Biochemist: What surface of the target does the binder cover?

Structural biologist: It covers an exposed strand and the neighbouring helical face of a putative ModE-family transcriptional regulator from Desulfobacterales. The 65-residue minibinder pairs its first strand with the target's and lays a helix alongside. All structures and binding effects here are predicted, not measured.

Biochemist: The target sequence is: MRIKVKVSIINNSGVPVMGPGPLDLLAKVKEHSSISQAAKGMNLSYVKALNMLNRLEKSLGHKLFLRRRGGNDRGGTELTPFAEYYLDHYSNLEKRVTEFANAEFQSFLKEIESRGEDSRN

The starting binder, our first parent sequence, is: EFYLLVEITFDKGSTVVVIFLVVDGKIKFIGFFLSVSKDFNEETKEIAFKLPFKLLEKLKEEEKQ

The predicted pose of the binder on its target:
Amino acid sequence: MRIKVKVSIINNSGVPVMGPGPLDLLAKVKEHSSISQAAKGMNLSYVKALNMLNRLEKSLGHKLFLRRRGGNDRGGTELTPFAEYYLDHYSNLEKRVTEFANAEFQSFLKEIESRGEDSRN
Amino acid sequence: EFYLLVEITFDKGSTVVVIFLVVDGKIKFIGFFLSVSKDFNEETKEIAFKLPFKLLEKLKEEEKQ
Repeated sequence: MRIKVKVSIINNSGVPVMGPGPLDLLAKVKEHSSISQAAKGMNLSYVKALNMLNRLEKSLGHKLFLRRRGGNDRGGTELTPFAEYYLDHYSNLEKRVTEFANAEFQSFLKEIESRGEDSRN
Repeated sequence: EFYLLVEITFDKGSTVVVIFLVVDGKIKFIGFFLSVSKDFNEETKEIAFKLPFKLLEKLKEEEKQ
């Protein structure tokens, strides 16, 4: 028996602001420095990816992207320092929660397997 | 201030959604709800009711550090 774990963040208006989809998209924007390439990597249209990112930005109240670069303006979308911190923090939280949930689940399975044993009498 | 949702899906599709509220780095347990499939059994039920509180306990420990 196995489990799958999803971690989501929802703002006080009930709007999802982070989850597997937005997390992966944000990470791909960091990787590619391009919303277009990030969307392509997720099989999303550019418009859908942009809408997801704009919703996230509005819900968090912080800019997530540096949309222009001075001097050499080729293909540059980079995460703001806030967006990088948020991505890293959420990714670490997701990993810790997922690992803990799996560990507790495995511990419980081991407990069930030991039920009916008289080794502790 | 935000809500943290942890969705745990078992092999056969039963799901537990655990809901926390996070305010100023402090975690509050709101509750959980269960979505069962036809193959839900007593063992899965026991796990589904224990995991939310174990997760809360662990998150509270990390909050103190």

What happens in the first trial, with Y3P and L55V in the binder?

Structural biologist: A large predicted loss, with no reliable bound arrangement. Binder Tyr3 makes a backbone hydrogen bond with target Ile10, while Leu55 in the helix rests on target Phe100. Proline lacks an amide hydrogen and may disrupt the pairing, but the shorter valine could also contribute.

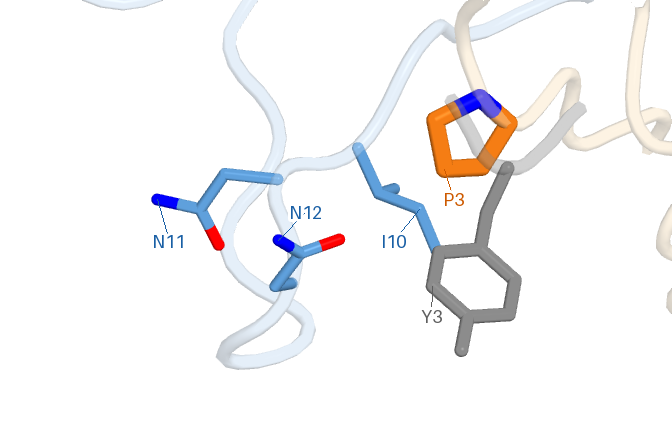
Y3P beside target Ile10, Asn11 and Asn12, with the old side chain gray, the new one orange and target residues blue. Here and below, any dashes link polar atoms that lie close in one sampled model; a bond that most other predictions lack is treated as absent in the text.

Biochemist: What about L4Q with I47L?

Structural biologist: Predicted affinity decreases. Gln4 keeps the strand's contact with target Leu93 and adds target Ile9, while Leu47 in the helix still meets target Phe105 and Phe108. A polar amide may suit its greasy neighbours poorly, though the two changes aren't separated.

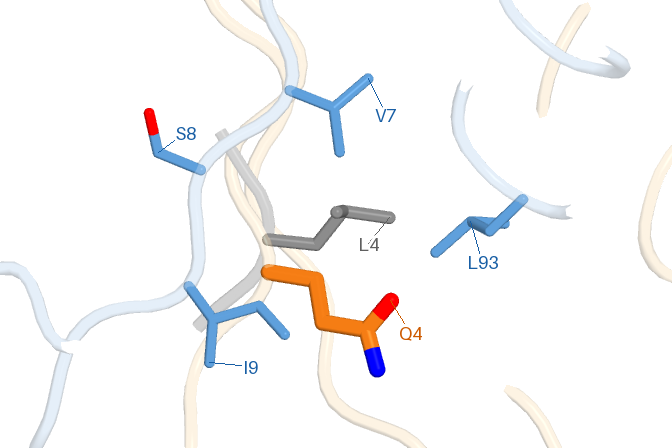
L4Q near target Val7, Ile9 and Leu93.

Biochemist: And T9D with E43F?

Structural biologist: The modelled interaction gets much weaker, and the binder's placement becomes uncertain. Binder Thr9 pairs with the backbone of target Lys4, and Glu43 touches target Ile112. Aspartate generally favors strands less than threonine does, which is one possible cause.

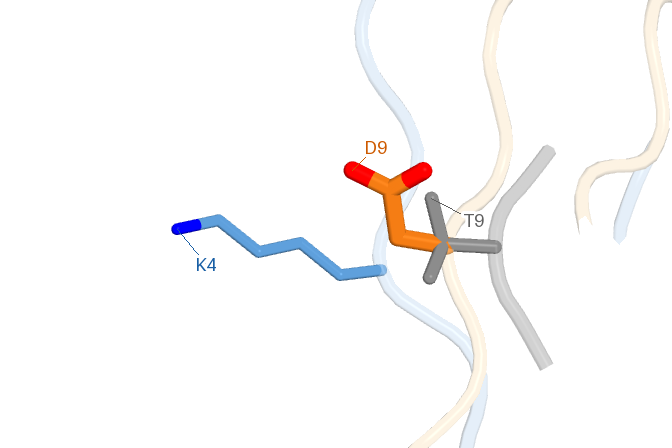
T9D beside target Lys4.

Biochemist: How do E7A and L51V fare?

Structural biologist: This variant is predicted to bind far more weakly, with no convincing complex. Binder Glu7 pairs with and lies against target Lys6, while Leu51 touches target Glu104. Both replacements are smaller, so strand and helix may each lose support.

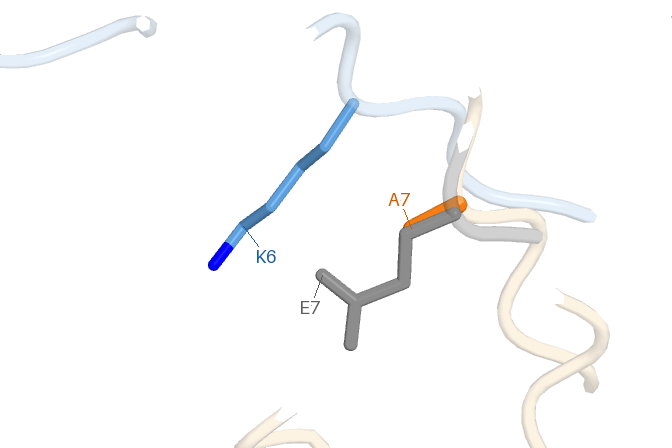
E7A beside target Lys6.

Biochemist: What do Y3L and L4Y do together?

Structural biologist: Predicted affinity is about the same, so the starting binder remains the parent sequence. Leu3 keeps the backbone bond to target Ile10 but loses the packing there. Tyr4 retains target Leu93 and also reaches target Ile9, so the effects may offset each other.

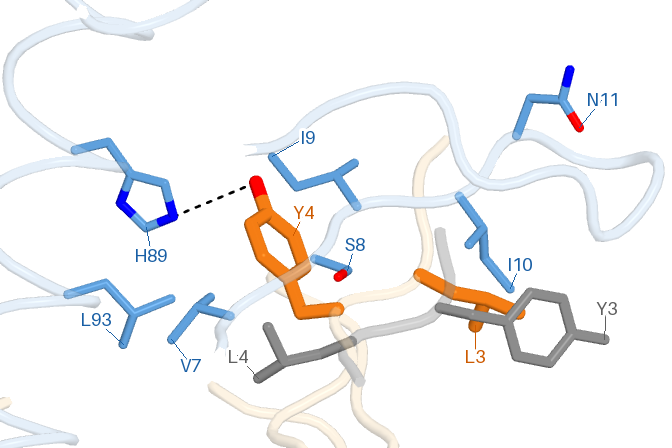
Y3L and L4Y near target Ile9, Ile10 and Leu93.

Biochemist: What comes of T9I and K50R?

Structural biologist: A predicted gain, and both enter the parent sequence. Binder Ile9 keeps the backbone bond to target Lys4 and now packs against target Lys4 and Lys6, whose hydrocarbon stems can suit isoleucine. In the helix, Arg50 stays near the positive target Arg115, but adds packing on target Phe108 and a salt bridge to target Glu111. Either change could account for the gain.

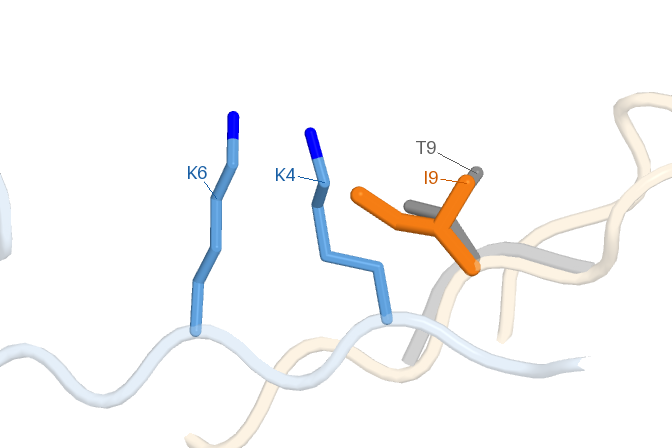
T9I beside target Lys4 and Lys6.

Biochemist: What about D11E with E46K?

Structural biologist: The modelled interaction gets weaker. Asp11, in a binder loop, touches target Met1 and hydrogen-bonds to the backbone of target Arg2; Glu11 only grazes them here. Lys46 still touches target Phe108, but replaces a salt bridge to target Arg115 with a like charge, probably an unfavorable exchange.

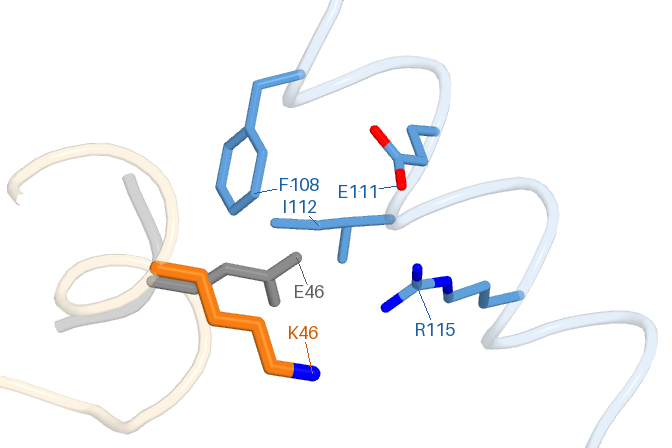
E46K near target Phe108, Glu111 and Arg115.

Biochemist: And if D11E comes with L5K?

Structural biologist: Predicted binding is essentially unchanged, and the parent sequence stays. Lys5 preserves the backbone bond to target Ser8 and the contact with target Ile10, adding packing on Ser8. Glu11 now keeps the hydrogen bonds to target Arg2. Glutamate therefore seems tolerable there, which points toward E46K in the previous trial.

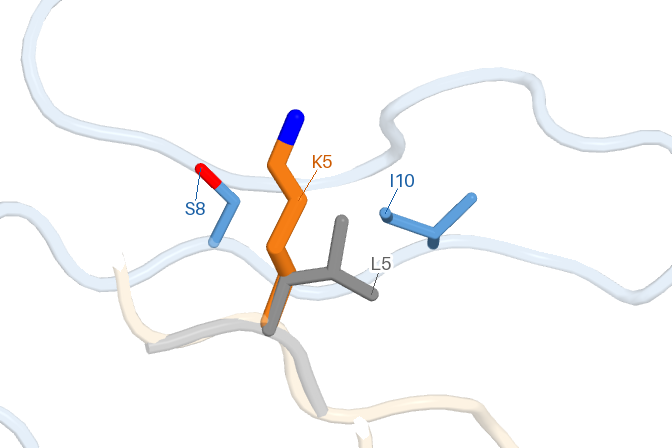
L5K beside target Ser8 and Ile10.

Biochemist: How about D11E with I47A?

Structural biologist: Predicted affinity decreases sharply. Glu11 loses its backbone pairing with target Arg2, and binder Val6 leaves target Val97. Ala47, although smaller, touches target Phe105 as well as Phe108. The binder may be shifting to fill the space that isoleucine vacates.

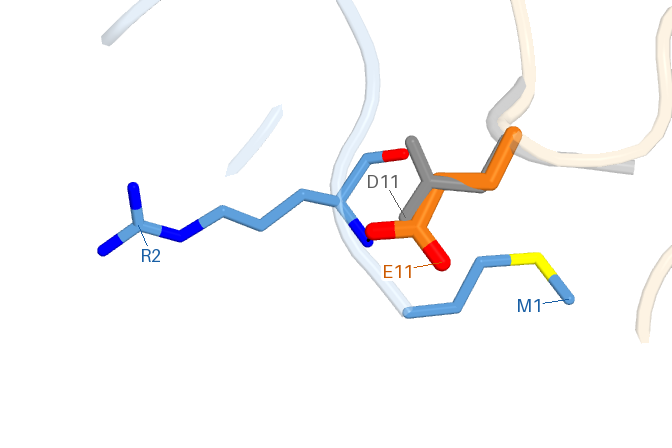
D11E near target Met1 and Arg2, with the old binder laid onto the new pose.

Biochemist: And D11E with L51I?

Structural biologist: That is a large predicted loss, leaving no dependable model of the contacts. In the parent sequence, Leu51 lies against target Glu104. Since D11E can be tolerated, suspicion falls on isoleucine: like the earlier valine, it branches close to the backbone and may fit this helical site poorly.

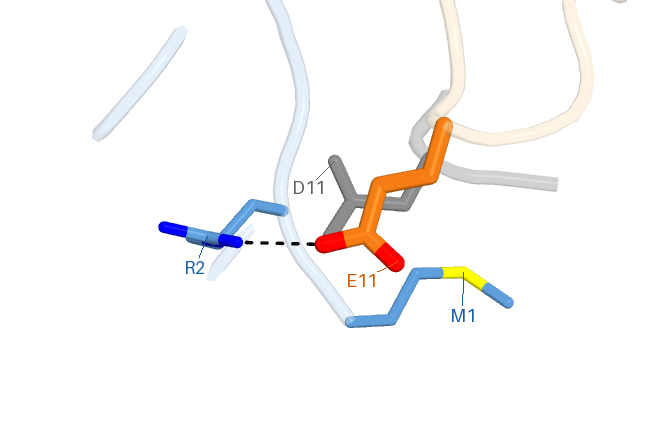
D11E beside target Met1 and Arg2.

Biochemist: What does the trial of D11Y and K54I show?

Structural biologist: The binder is predicted to bind much more weakly and has no well-defined position. A bulky tyrosine could disturb the loop's bonds to target Arg2. Isoleucine also removes the positive charge of Lys54, which rests on target Glu104. Either could matter.

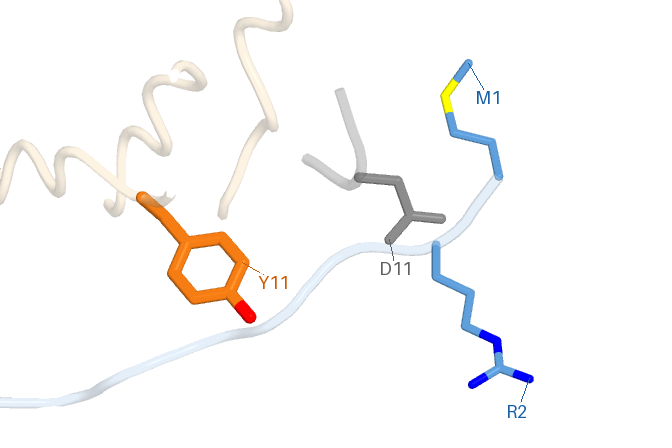
D11Y near target Met1 and Arg2, with the variant laid onto the earlier design's pose.

Biochemist: What about Y3F and E46L?

Structural biologist: The modelled interaction weakens greatly. Phe3 holds the backbone bond to target Ile10 but stops packing against it. Leu46 keeps target Phe108 yet cannot form the salt bridge to target Arg115. Both replacements of Glu46 thus accompany losses, suggesting that its charge matters, though neither is tested alone.

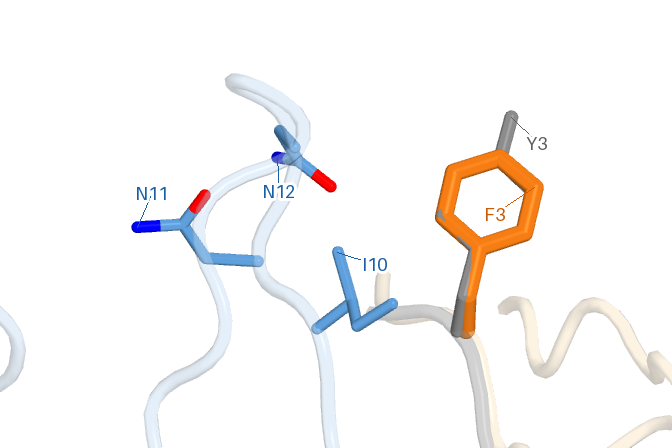
Y3F beside target Ile10, Asn11 and Asn12.

Biochemist: How do F10H and L55M turn out?

Structural biologist: Predicted affinity falls steeply, and no trustworthy complex emerges. Binder Phe10 sits against target Ile3 and Phe105, a hydrophobic patch that probably suits the more polar histidine less well. Methionine may also alter how the helix meets target Phe100.

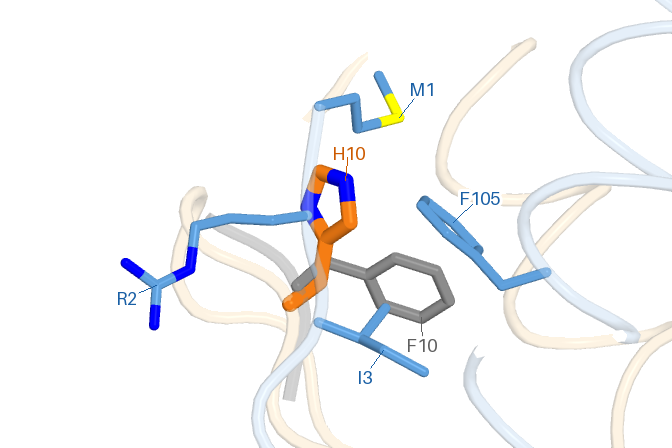
F10H near target Met1, Ile3 and Phe105.

Biochemist: And V6A with K54V?

Structural biologist: A large predicted loss, with the binding geometry unresolved. Alanine may be too short to reach target Val97 as binder Val6 does. Valine at 54 gives up lysine's reach and charge beside target Glu104, and is less suited to a helix.

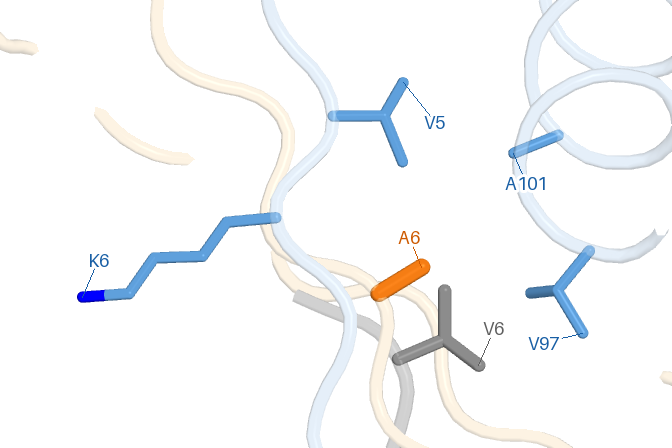
V6A near target Val5, Val97 and Ala101.

Biochemist: What happens with F2Q and I8V?

Structural biologist: This variant is predicted to bind much more tightly and becomes the parent sequence. Both strand positions keep their partners: Gln2 touches target Ile9, and Val8 touches target Ile3. Binder Tyr3 gains target Asn11, and binder Leu4 gains target Ile9 and Leu93, while binder Ile9 loses its packing on the target lysines. The strand may settle differently, but these contacts don't clearly explain so large a gain.

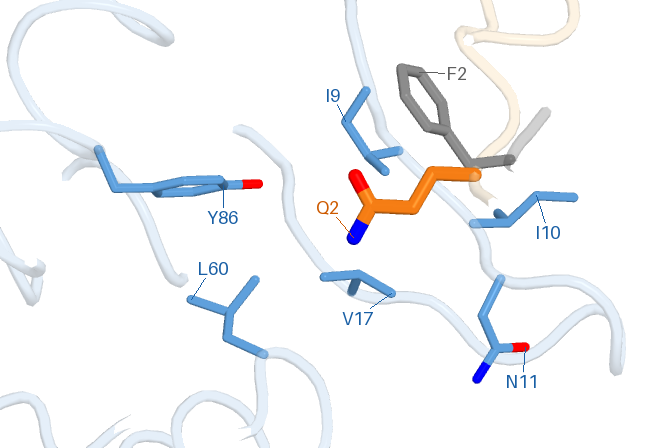
F2Q near target Ile9, Asn11 and Val17.

Biochemist: How about L5K with V6I?

Structural biologist: Predicted affinity increases, and both changes are carried forward. Lys5 keeps the backbone bond to target Ser8 but loses leucine's contact with target Ile10. Ile6 stays on target Val97, and binder Ile9 replaces Glu7 in packing against target Lys6. L5K made little difference alongside D11E, so fuller hydrophobic packing by Ile6 is plausible, although the parent sequence differs.

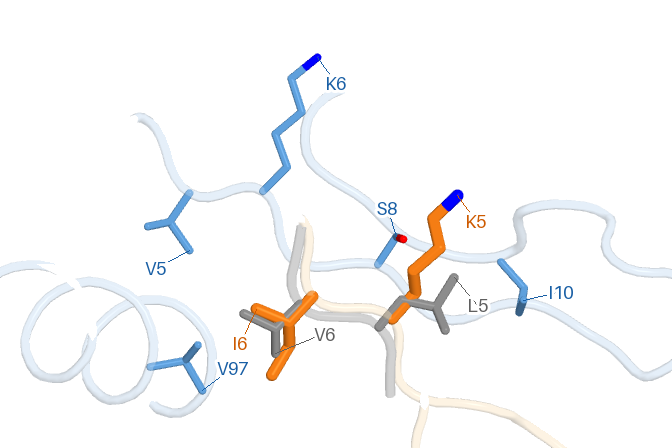
L5K and V6I near target Ser8, Ile10 and Val97.

Biochemist: What do I6E and T44F give?

Structural biologist: A much weaker modelled interaction, with no credible placement. Glutamate would put a charge against the hydrophobic target Val97. Binder Thr44, in the helix, only brushes target Met1, and a phenylalanine there might crowd the interface.

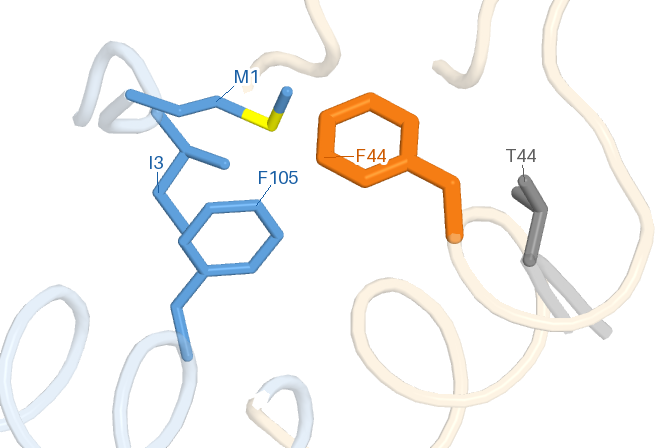
T44F near target Met1, Ile3 and Phe105.

Biochemist: And F10Y with T44D?

Structural biologist: Predicted affinity drops a long way. Tyr10 retains target Ile3 and Phe105, and both new residues pack against target Met1. Along the helix, however, Glu43, Leu51 and Glu62 lose packing on target Phe108, Glu104 and Arg96, respectively. Added polarity near the hydrophobic patch may displace the helix.

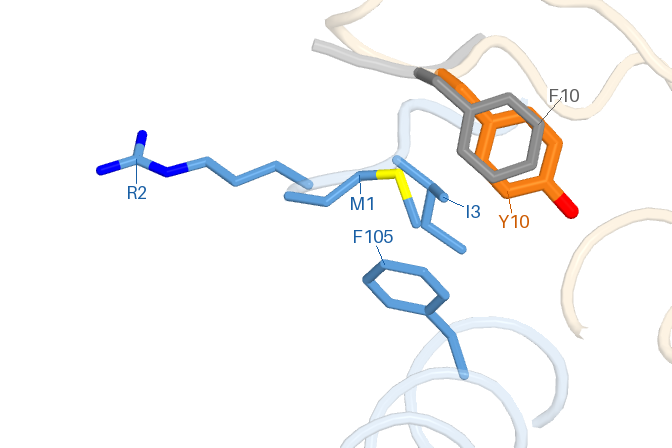
F10Y near target Met1, Ile3 and Phe105.

Biochemist: What about E7L with I47L?

Structural biologist: The predicted loss is large, so neither is kept. Leu7 keeps the backbone bond to target Lys6 and adds packing, but removes a negative charge beside that lysine. Leu47 touches target Phe105 as well as Phe108, while binder Phe10 loses Phe105. Lost charge attraction or rearranged packing could be responsible.

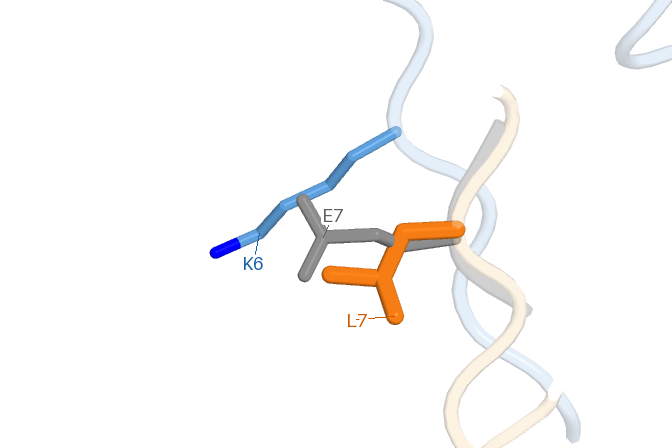
E7L beside target Lys6.

Biochemist: Which design comes out best overall?

Structural biologist: The one carrying F2Q, L5K, V6I, I8V, T9I and K50R. It is predicted to bind much more tightly than the start, with a confidently modelled interface.

Its sequence is: EQYLKIEVIFDKGSTVVVIFLVVDGKIKFIGFFLSVSKDFNEETKEIAFRLPFKLLEKLKEEEKQ

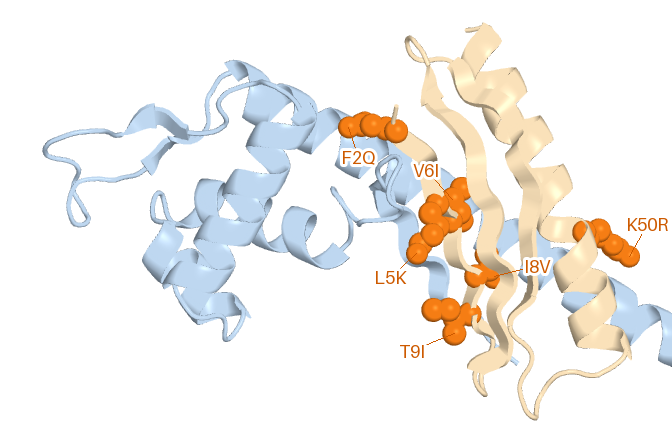
The whole final complex, with the target pale blue, the binder pale orange and side chains that differ from the start as orange spheres.

Biochemist: So what does this target want from a binder?

Structural biologist: The predictions favor a strand whose positions 3, 5, 7 and 9 pair with the backbones of target Ile10, Ser8, Lys6 and Lys4, followed by Asp11 bonding to target Arg2. They favor hydrophobic side chains in between: Leu4 on target Ile9, Ile6 on target Val97, Val8 on target Ile3, and Phe10 against target Ile3 and Phe105. Glu7 and Ile9 of the binder suit the target lysines, and position 2 need not be aromatic.

On the binder helix, they favor Ile47 on target Phe108, Leu51 and Lys54 by target Glu104, and Leu55 on target Phe100. Charged partners complete the surface, with binder Glu46, Arg50 and Glu62 bridging to target Arg115, Glu111 and Arg96, respectively.

Because the changes come in pairs, individual preferences remain inferences. The predictions argue against proline or aspartate within the pairing strand, added polarity at 4, 6 or 10, alanine at 6 or 47, branching near the backbone at 51, 54 or 55, and removing the negative charge at 7 or 46.